The target was endoribonuclease YbeY from the Patescibacteria group: MSIRLEINNATKEKIDAKILKTAAKVFGKKMKINKQTVSVAFVDQAKIKKLNQQYRGLNRVTDVLSFADSGQSLGELIICYPQIKRQAKQMRQAIQTELVFIFIHGLLHLVGYDDATDKGRKEMTGLGKKLSNQILITN

The starting binder was an antibody Fv, with heavy and light variable domains: VH: QVQLVQSGAEVKKPGASVKVSCKASGYTFLRYHMHWVRQAPGQGLEWMGNINLFFGRTNYAEKFKNRVTMTRDTSISTAYMELSRLRSDDTAVYYCARTLNNRYYDYWGQGTLVTVSS VL: DIVMTQSPLSLPVTPGEPASISCRSSQNVDPNNPINSPEWYLQKPGQSPQLLIYKISDRFSGVPDRFSGSGSGTDFTLKISRVEAEDVGVYYCFQRNLNSQTFGQGTKVEIK

Backbone model:
Amino acid sequence: MSIRLEINNATKEKIDAKILKTAAKVFGKKMKINKQTVSVAFVDQAKIKKLNQQYRGLNRVTDVLSFADSGQSLGELIICYPQIKRQAKQMRQAIQTELVFIFIHGLLHLVGYDDATDKGRKEMTGLGKKLSNQILITN
Amino acid sequence: QVQLVQSGAEVKKPGASVKVSCKASGYTFLRYHMHWVRQAPGQGLEWMGNINLFFGRTNYAEKFKNRVTMTRDTSISTAYMELSRLRSDDTAVYYCARTLNNRYYDYWGQGTLVTVSS
Amino acid sequence: DIVMTQSPLSLPVTPGEPASISCRSSQNVDPNNPINSPEWYLQKPGQSPQLLIYKISDRFSGVPDRFSGSGSGTDFTLKISRVEAEDVGVYYCFQRNLNSQTFGQGTKVEIK
Repeated sequence: MSIRLEINNATKEKIDAKILKTAAKVFGKKMKINKQTVSVAFVDQAKIKKLNQQYRGLNRVTDVLSFADSGQSLGELIICYPQIKRQAKQMRQAIQTELVFIFIHGLLHLVGYDDATDKGRKEMTGLGKKLSNQILITN
Repeated sequence: QVQLVQSGAEVKKPGASVKVSCKASGYTFLRYHMHWVRQAPGQGLEWMGNINLFFGRTNYAEKFKNRVTMTRDTSISTAYMELSRLRSDDTAVYYCARTLNNRYYDYWGQGTLVTVSS
Repeated sequence: DIVMTQSPLSLPVTPGEPASISCRSSQNVDPNNPINSPEWYLQKPGQSPQLLIYKISDRFSGVPDRFSGSGSGTDFTLKISRVEAEDVGVYYCFQRNLNSQTFGQGTKVEIK
């Protein structure tokens, strides 16, 4: 029971993403996902703003974009690391704590969770916090 | 205002190909997958495959993988399904249907009747 | 590939009475993975299919509350508490996995 995680850093920043492999393992075990790949790409603010406009019609920076797929690929997550750092600072949290939370939120979207409704949003947030806490304690 | 409008009915001879279009409007095209489902006369629904509209990646049902091609033109928000080497048992109504993040088919096209006869 | 087996295949009903359609999957549904959760579709005469139920039991927007879904493991049920004339058509259960999207054979509901 494992998700294969492929990580590509398309920025000039040094990004410690090792915790994401732990997060993918915990998530895959919880969701009973086996033999599917998730691709993660780290991009800068300019790139994710352009992608957000193309994908969601919003001309602004966002922290993560989730692109679900099918077959052997569960999908792709595009993460803006500068935005993660900014959010962590604003919340007075470690960068790794915020990165894990946003990554898990992205994975929940890839497996079909939806935050367009109040019920769905509450379910996603609760499960996301639970899994994030488990991952941070384990690592 | 979400609409999926398909191309018109077609009559083809065995051995020919058909390409059905599905034009989307009223939503952000790239956020969705497009699926193709067919229904032979008096029969049930049969999934043929899908395409991830952002990346262009496809996943085809084993029955069709050697004869079907699914593409899209993102500039005009249109998906295509091409079925080659047509046989009489390919006579069916062909539907496009969308999903968000591989969730349920919430909108369907009106269907395109393809008749394959000699 | 998943096989979805519906019963009955034909269901004549009297308006105002309940109706029940069963669907059996060849694959256990994991309650923690909504991608694999069964869905129900209705195709009214001359129309495209329409979503009724997703995630086993969640009604889609605009679907009347006389429709309900239930089940676990391999066995799933769609119920109509009080059939109306507009409910005639063919009902399909549906499930997806990694490599396939599978409809049941359909259950034709008609007024007797």

Let's look at the site, numbering each chain sequentially. The heavy loops met a target helix around Y55 and a strand and loop from F67 to S70, and reached across to D114. The light loops lay against target Q36, G71, V111 to Y113, and E123. All structures and changes in binding were predicted, never measured.

## Heavy F55P

We began in CDR-H2, where heavy F55 rested against target F67 and E76. The F55P substitution was predicted to be severely damaging, and no reliable binding pose emerged. Proline probably sacrificed the aromatic packing and may have distorted the loop.

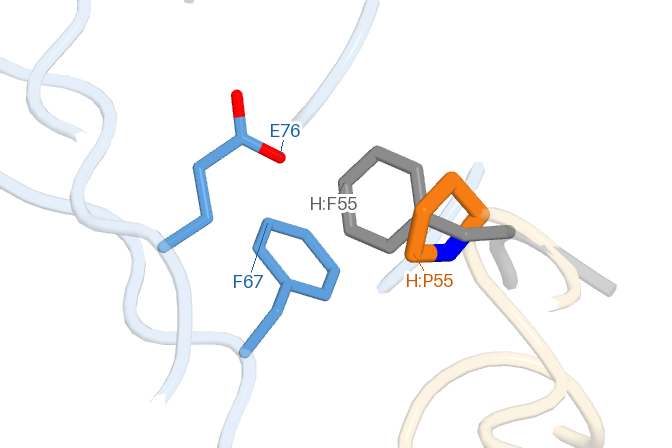
Heavy F55P with target F67 and E76, showing the old side chain in gray, the new in orange and the target's residues in blue. Dashes in these pictures mark polar contacts in a single prediction; the text counts only contacts that most of the models share.

## Heavy N101R

In CDR-H3, heavy N101 lay against target A68. The N101R candidate ranked far lower and could not be placed with confidence. Perhaps a long, charged side chain had no room so close to the target strand.

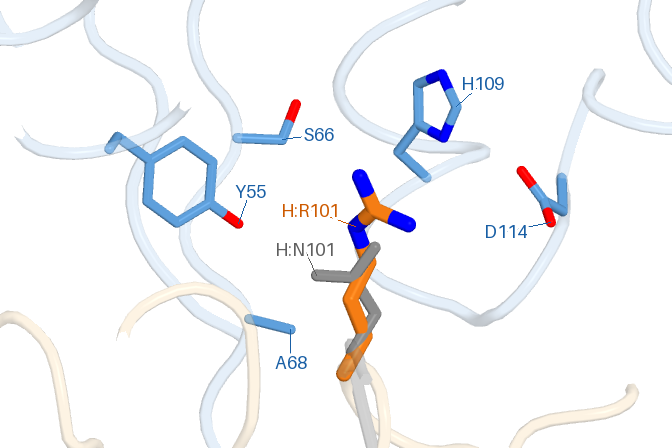
Heavy N101R with target Y55, S66, A68, H109 and D114.

## Heavy L30M/N102T

Heavy L30 leaned on target Q54, while heavy N102 hydrogen-bonded to the backbone of target D69. With L30M/N102T, the modelled interface deteriorated. Both new residues only grazed the target. Threonine may have been too short to replace the amide's bond, though either substitution could have been responsible.

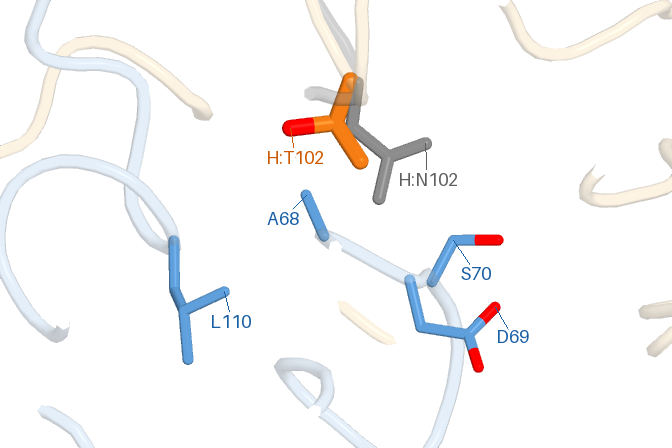
Heavy N102T with target A68, D69, S70 and L110.

## Heavy L30Q/R57N

Heavy L30Q/R57N replaced that same leucine beside target Q54, along with an arginine that formed a salt bridge to target D69. The predicted effect was strongly negative, leaving no dependable pose. Losing the charge pair was a plausible cause, but it was not tested alone.

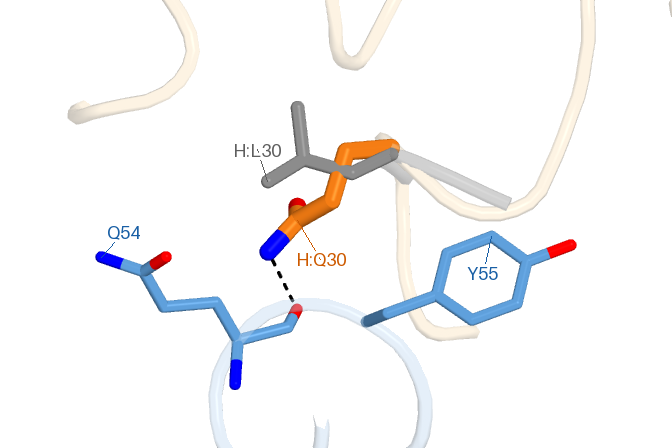
Heavy L30Q with target Q54 and Y55.

## Light P34L

Turning to CDR-L1, light P34 sat against target G112 and Y113. P34L was predicted to be advantageous and became the current lead. Leucine kept that packing and added a backbone hydrogen bond with target V111, probably because it has the backbone NH that proline lacks. Heavy N102 also gained a bond to the backbone of target L110.

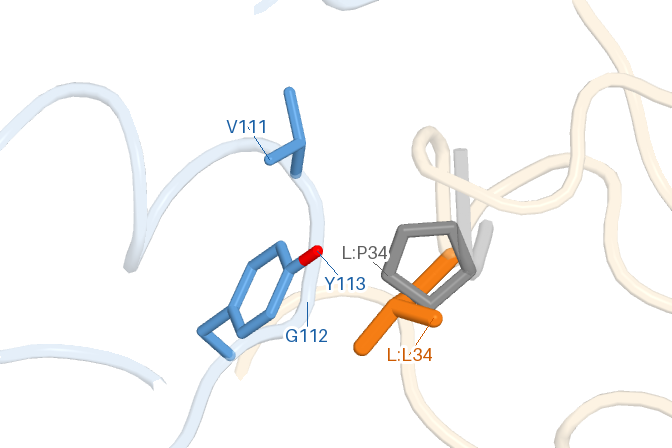
Light P34L with target V111, G112 and Y113.

## Heavy F54I

Heavy F54 nestled among target L51, Q54, Y55 and F67. F54I came out far behind the current lead in the prediction. Isoleucine still met Y55 and F67 but lost the others. This suggested that the patch needed the reach and flat face of a ring, beyond mere hydrophobicity.

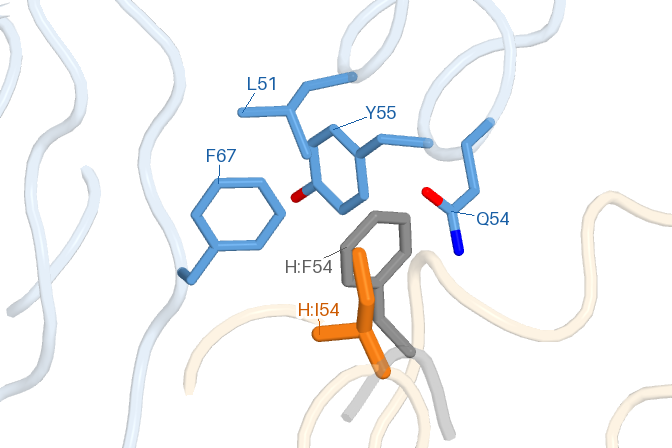
Heavy F54I with target L51, Q54, Y55 and F67.

## Heavy N59S/N102D/R103G

In the current lead, heavy N59 hydrogen-bonded to target S70, and heavy N102 to the backbone of target D69 and L110. Heavy R103 met target G112 and paired with D114. N59S/N102D/R103G ranked much lower, with no trustworthy pose. Removing a positive charge and adding a negative one near target acids probably hurt, although the individual effects were inseparable.

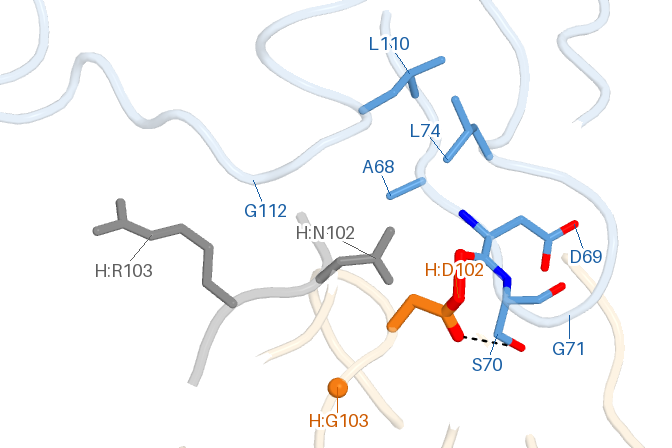
Heavy N102D/R103G with target A68, D69, S70, G71, L74, L110 and G112.

## Heavy T28I and light N32L/N99G

This candidate combined heavy T28I with light N32L/N99G. Heavy T28 had only brushed target Y55 and R56, and light N99 target G71. The backbone of light N32 bonded to target Y113.

The modelled interface improved, and all three substitutions entered the current lead. Heavy I28 packed against target R56. Light L32 kept the backbone bond and settled onto target K30 and M31, while light G99 made little contact. Added nonpolar packing may have outweighed the loss of light L98's backbone bond to target G71, but no substitution could be credited alone.

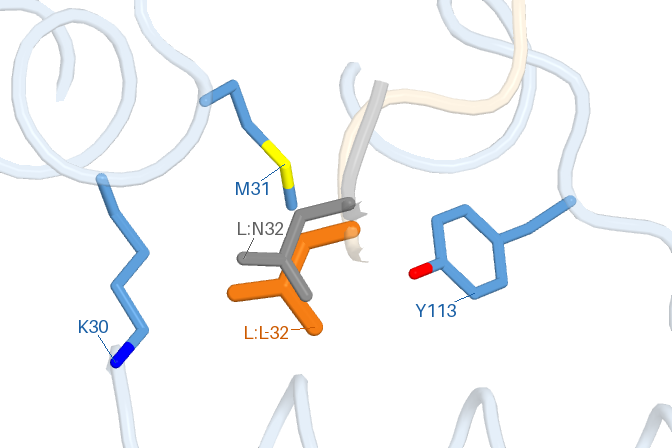
Light N32L with target K30, M31 and Y113.

## Light D30E/L98Q/G99R

Light D30 formed a salt bridge with target K32, light L98 rested on target Q36, and light G99 skimmed target S70 and G71. D30E/L98Q/G99R was predicted to be very damaging.

Light Q98 kept Q36 and restored the G71 bond, but light R99 hardly engaged and light E30 had no stable partner. Light L32 and N33 also lost hydrogen bonds, so CDR-L1 may have slipped. Keeping the negative charge had not preserved the salt bridge.

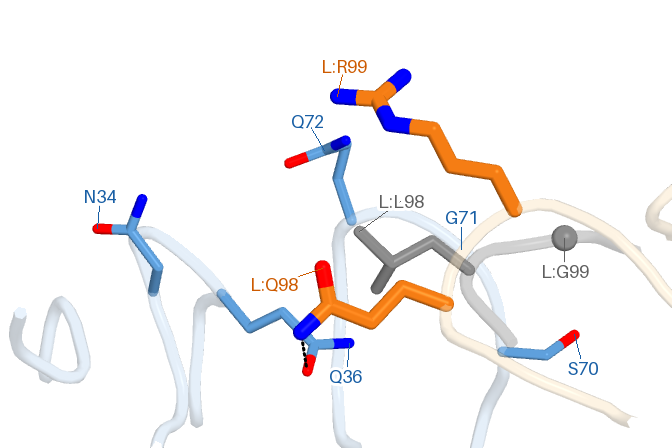
Light L98Q/G99R with target N34, Q36, S70, G71 and Q72.

## Heavy F55Y and light L32R/L98F

Next came heavy F55Y with light L32R/L98F. The old residues had contacted, respectively, target F67 and E76; K30, M31 and Y113; and Q36. The candidate fell well behind in the prediction.

Heavy Y55 hydrogen-bonded to target E76 and light F98 reached target L74, yet light R32 scarcely met M31. Heavy R57 lost a salt bridge to E76, and light L34 its V111 bond. Arginine may have been a poor fit near target K30 and K32.

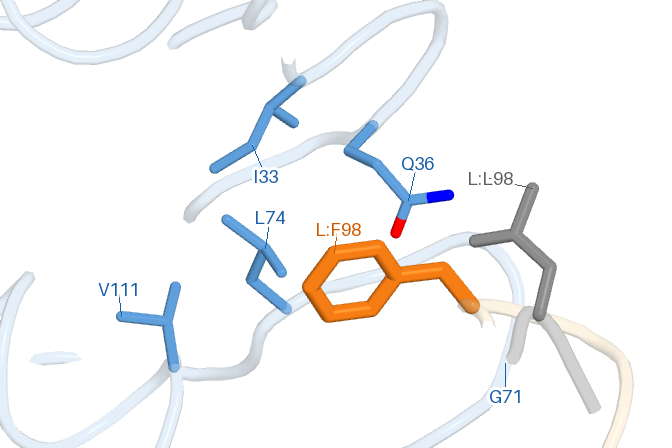
Light L98F with target I33, Q36, G71, L74 and V111.

## Heavy I28Y/R31Y and light L34F

Heavy I28Y/R31Y and light L34F introduced aromatic rings. Heavy I28 had touched target R56, heavy R31 target Y55 and R56, and light L34 target V111 to Y113. The predicted effect was sharply negative.

Heavy Y28 spread along target Q53 to G57, and heavy Y31 kept the old partners. However, light F34 retained only packing against V111, and heavy N52 and N59 lost bonds to target A68 and S70. The bulk may have displaced the binder.

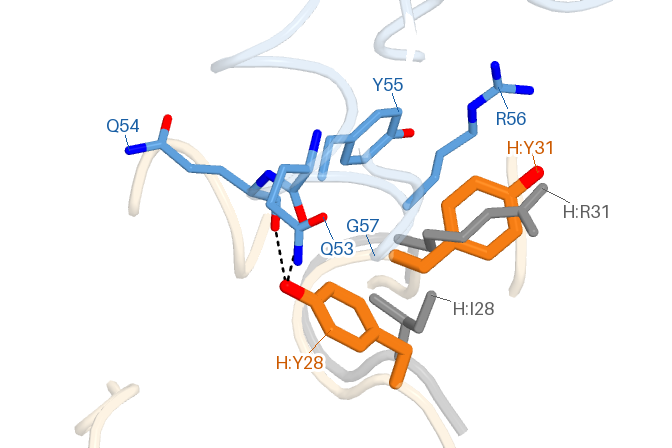
Heavy I28Y/R31Y with target Q53, Q54, Y55, R56 and G57.

## Heavy R31S/N52Q

Heavy R31 lay against target Y55 and R56, and heavy N52 bonded to the backbone of target A68. R31S/N52Q ranked higher, and both substitutions were carried forward.

Heavy S31 hydrogen-bonded to the backbone of target Y55, while heavy Q52 gave up its bond and made only faint contact. Removing a positive charge beside target R56 might have helped, but the contacts did not fully explain the gain.

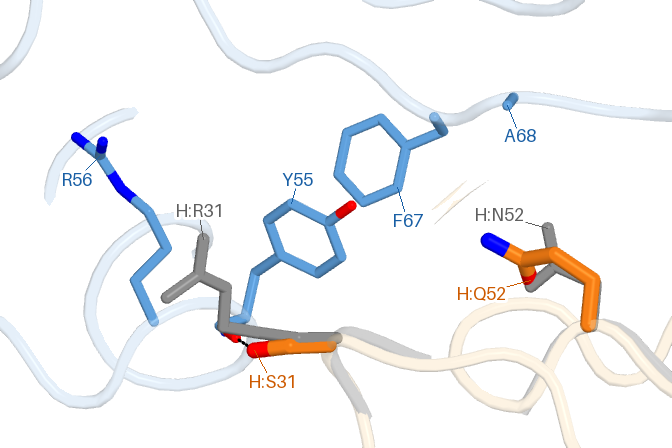
Heavy R31S/N52Q with target Y55, R56, F67 and A68.

## Heavy L30G/F54Y/R57I

By now heavy L30 only brushed the target, heavy F54 still covered target L51, Q54, Y55 and F67, and heavy R57 paired with target D69 and E76. With L30G/F54Y/R57I, the modelled interface deteriorated greatly.

Glycine stayed peripheral and tyrosine kept most of the ring's packing, but isoleucine could not form salt bridges. That again pointed to the arginine without isolating it.

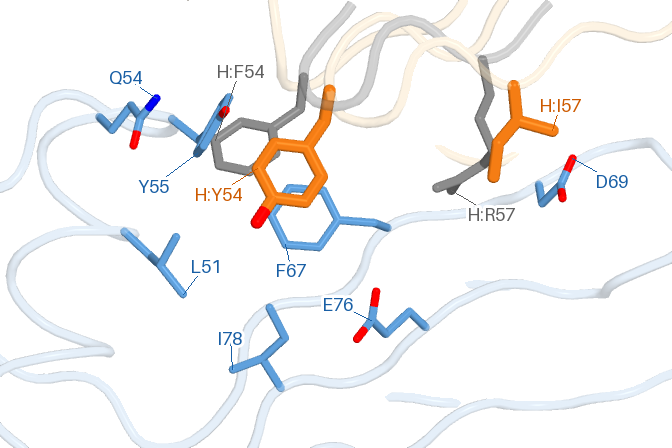
Heavy F54Y/R57I with target L51, Q54, Y55, F67, D69, E76 and I78.

## Heavy N102R and light L32N/L34F

Heavy N102 bonded to the backbone of target D69 and L110, light L32 contacted target K30, M31 and Y113, and light L34 held target V111 to Y113. Heavy N102R with light L32N/L34F came out behind in the prediction.

Heavy R102 kept its bonds and added target L74 and V111. Light N32 engaged only target M31, however, and light F34 had no lasting contact. A weakened CDR-L1 was the likelier cause.

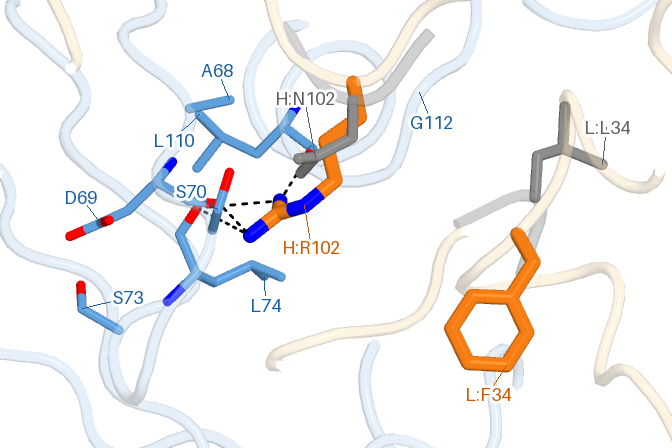
Heavy N102R and light L34F with target A68, D69, S70, S73, L74, L110 and G112.

## What the predictions favored

The best design carried heavy T28I/R31S/N52Q and light N32L/P34L/N99G, and ranked far higher than the start, with a confidently modelled interface: VH: QVQLVQSGAEVKKPGASVKVSCKASGYIFLSYHMHWVRQAPGQGLEWMGNIQLFFGRTNYAEKFKNRVTMTRDTSISTAYMELSRLRSDDTAVYYCARTLNNRYYDYWGQGTLVTVSS VL: DIVMTQSPLSLPVTPGEPASISCRSSQNVDPLNLINSPEWYLQKPGQSPQLLIYKISDRFSGVPDRFSGSGSGTDFTLKISRVEAEDVGVYYCFQRNLGSQTFGQGTKVEIK

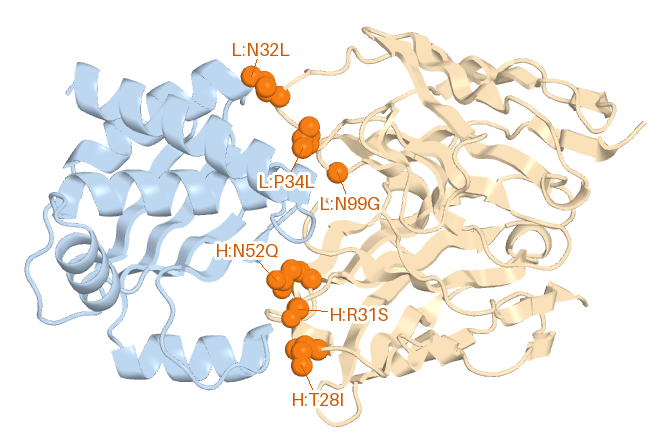
The final complex, with the target pale blue, the binder pale orange and side chains that differ from the start as orange spheres.

So what did this target want? Single substitutions gave the clearest evidence. The predictions favored phenylalanine at heavy 54 and 55 around target F67, asparagine at heavy 101 against target A68, and leucine at light 34 beside target V111 to Y113.

Combined substitutions suggested keeping heavy R57 and R103 opposite the target's acids, light D30 opposite target K32, and hydrogen-bonding amides at heavy 59 and 102. They also favored aliphatic side chains at heavy 28 and light 32, and small ones at heavy 31 and light 99.

The predictions argued against isoleucine at heavy 54, proline at heavy 55 and arginine at heavy 101. More tentatively, they disfavored phenylalanine at light 34, and any new contact gained at the expense of existing salt bridges or backbone hydrogen bonds.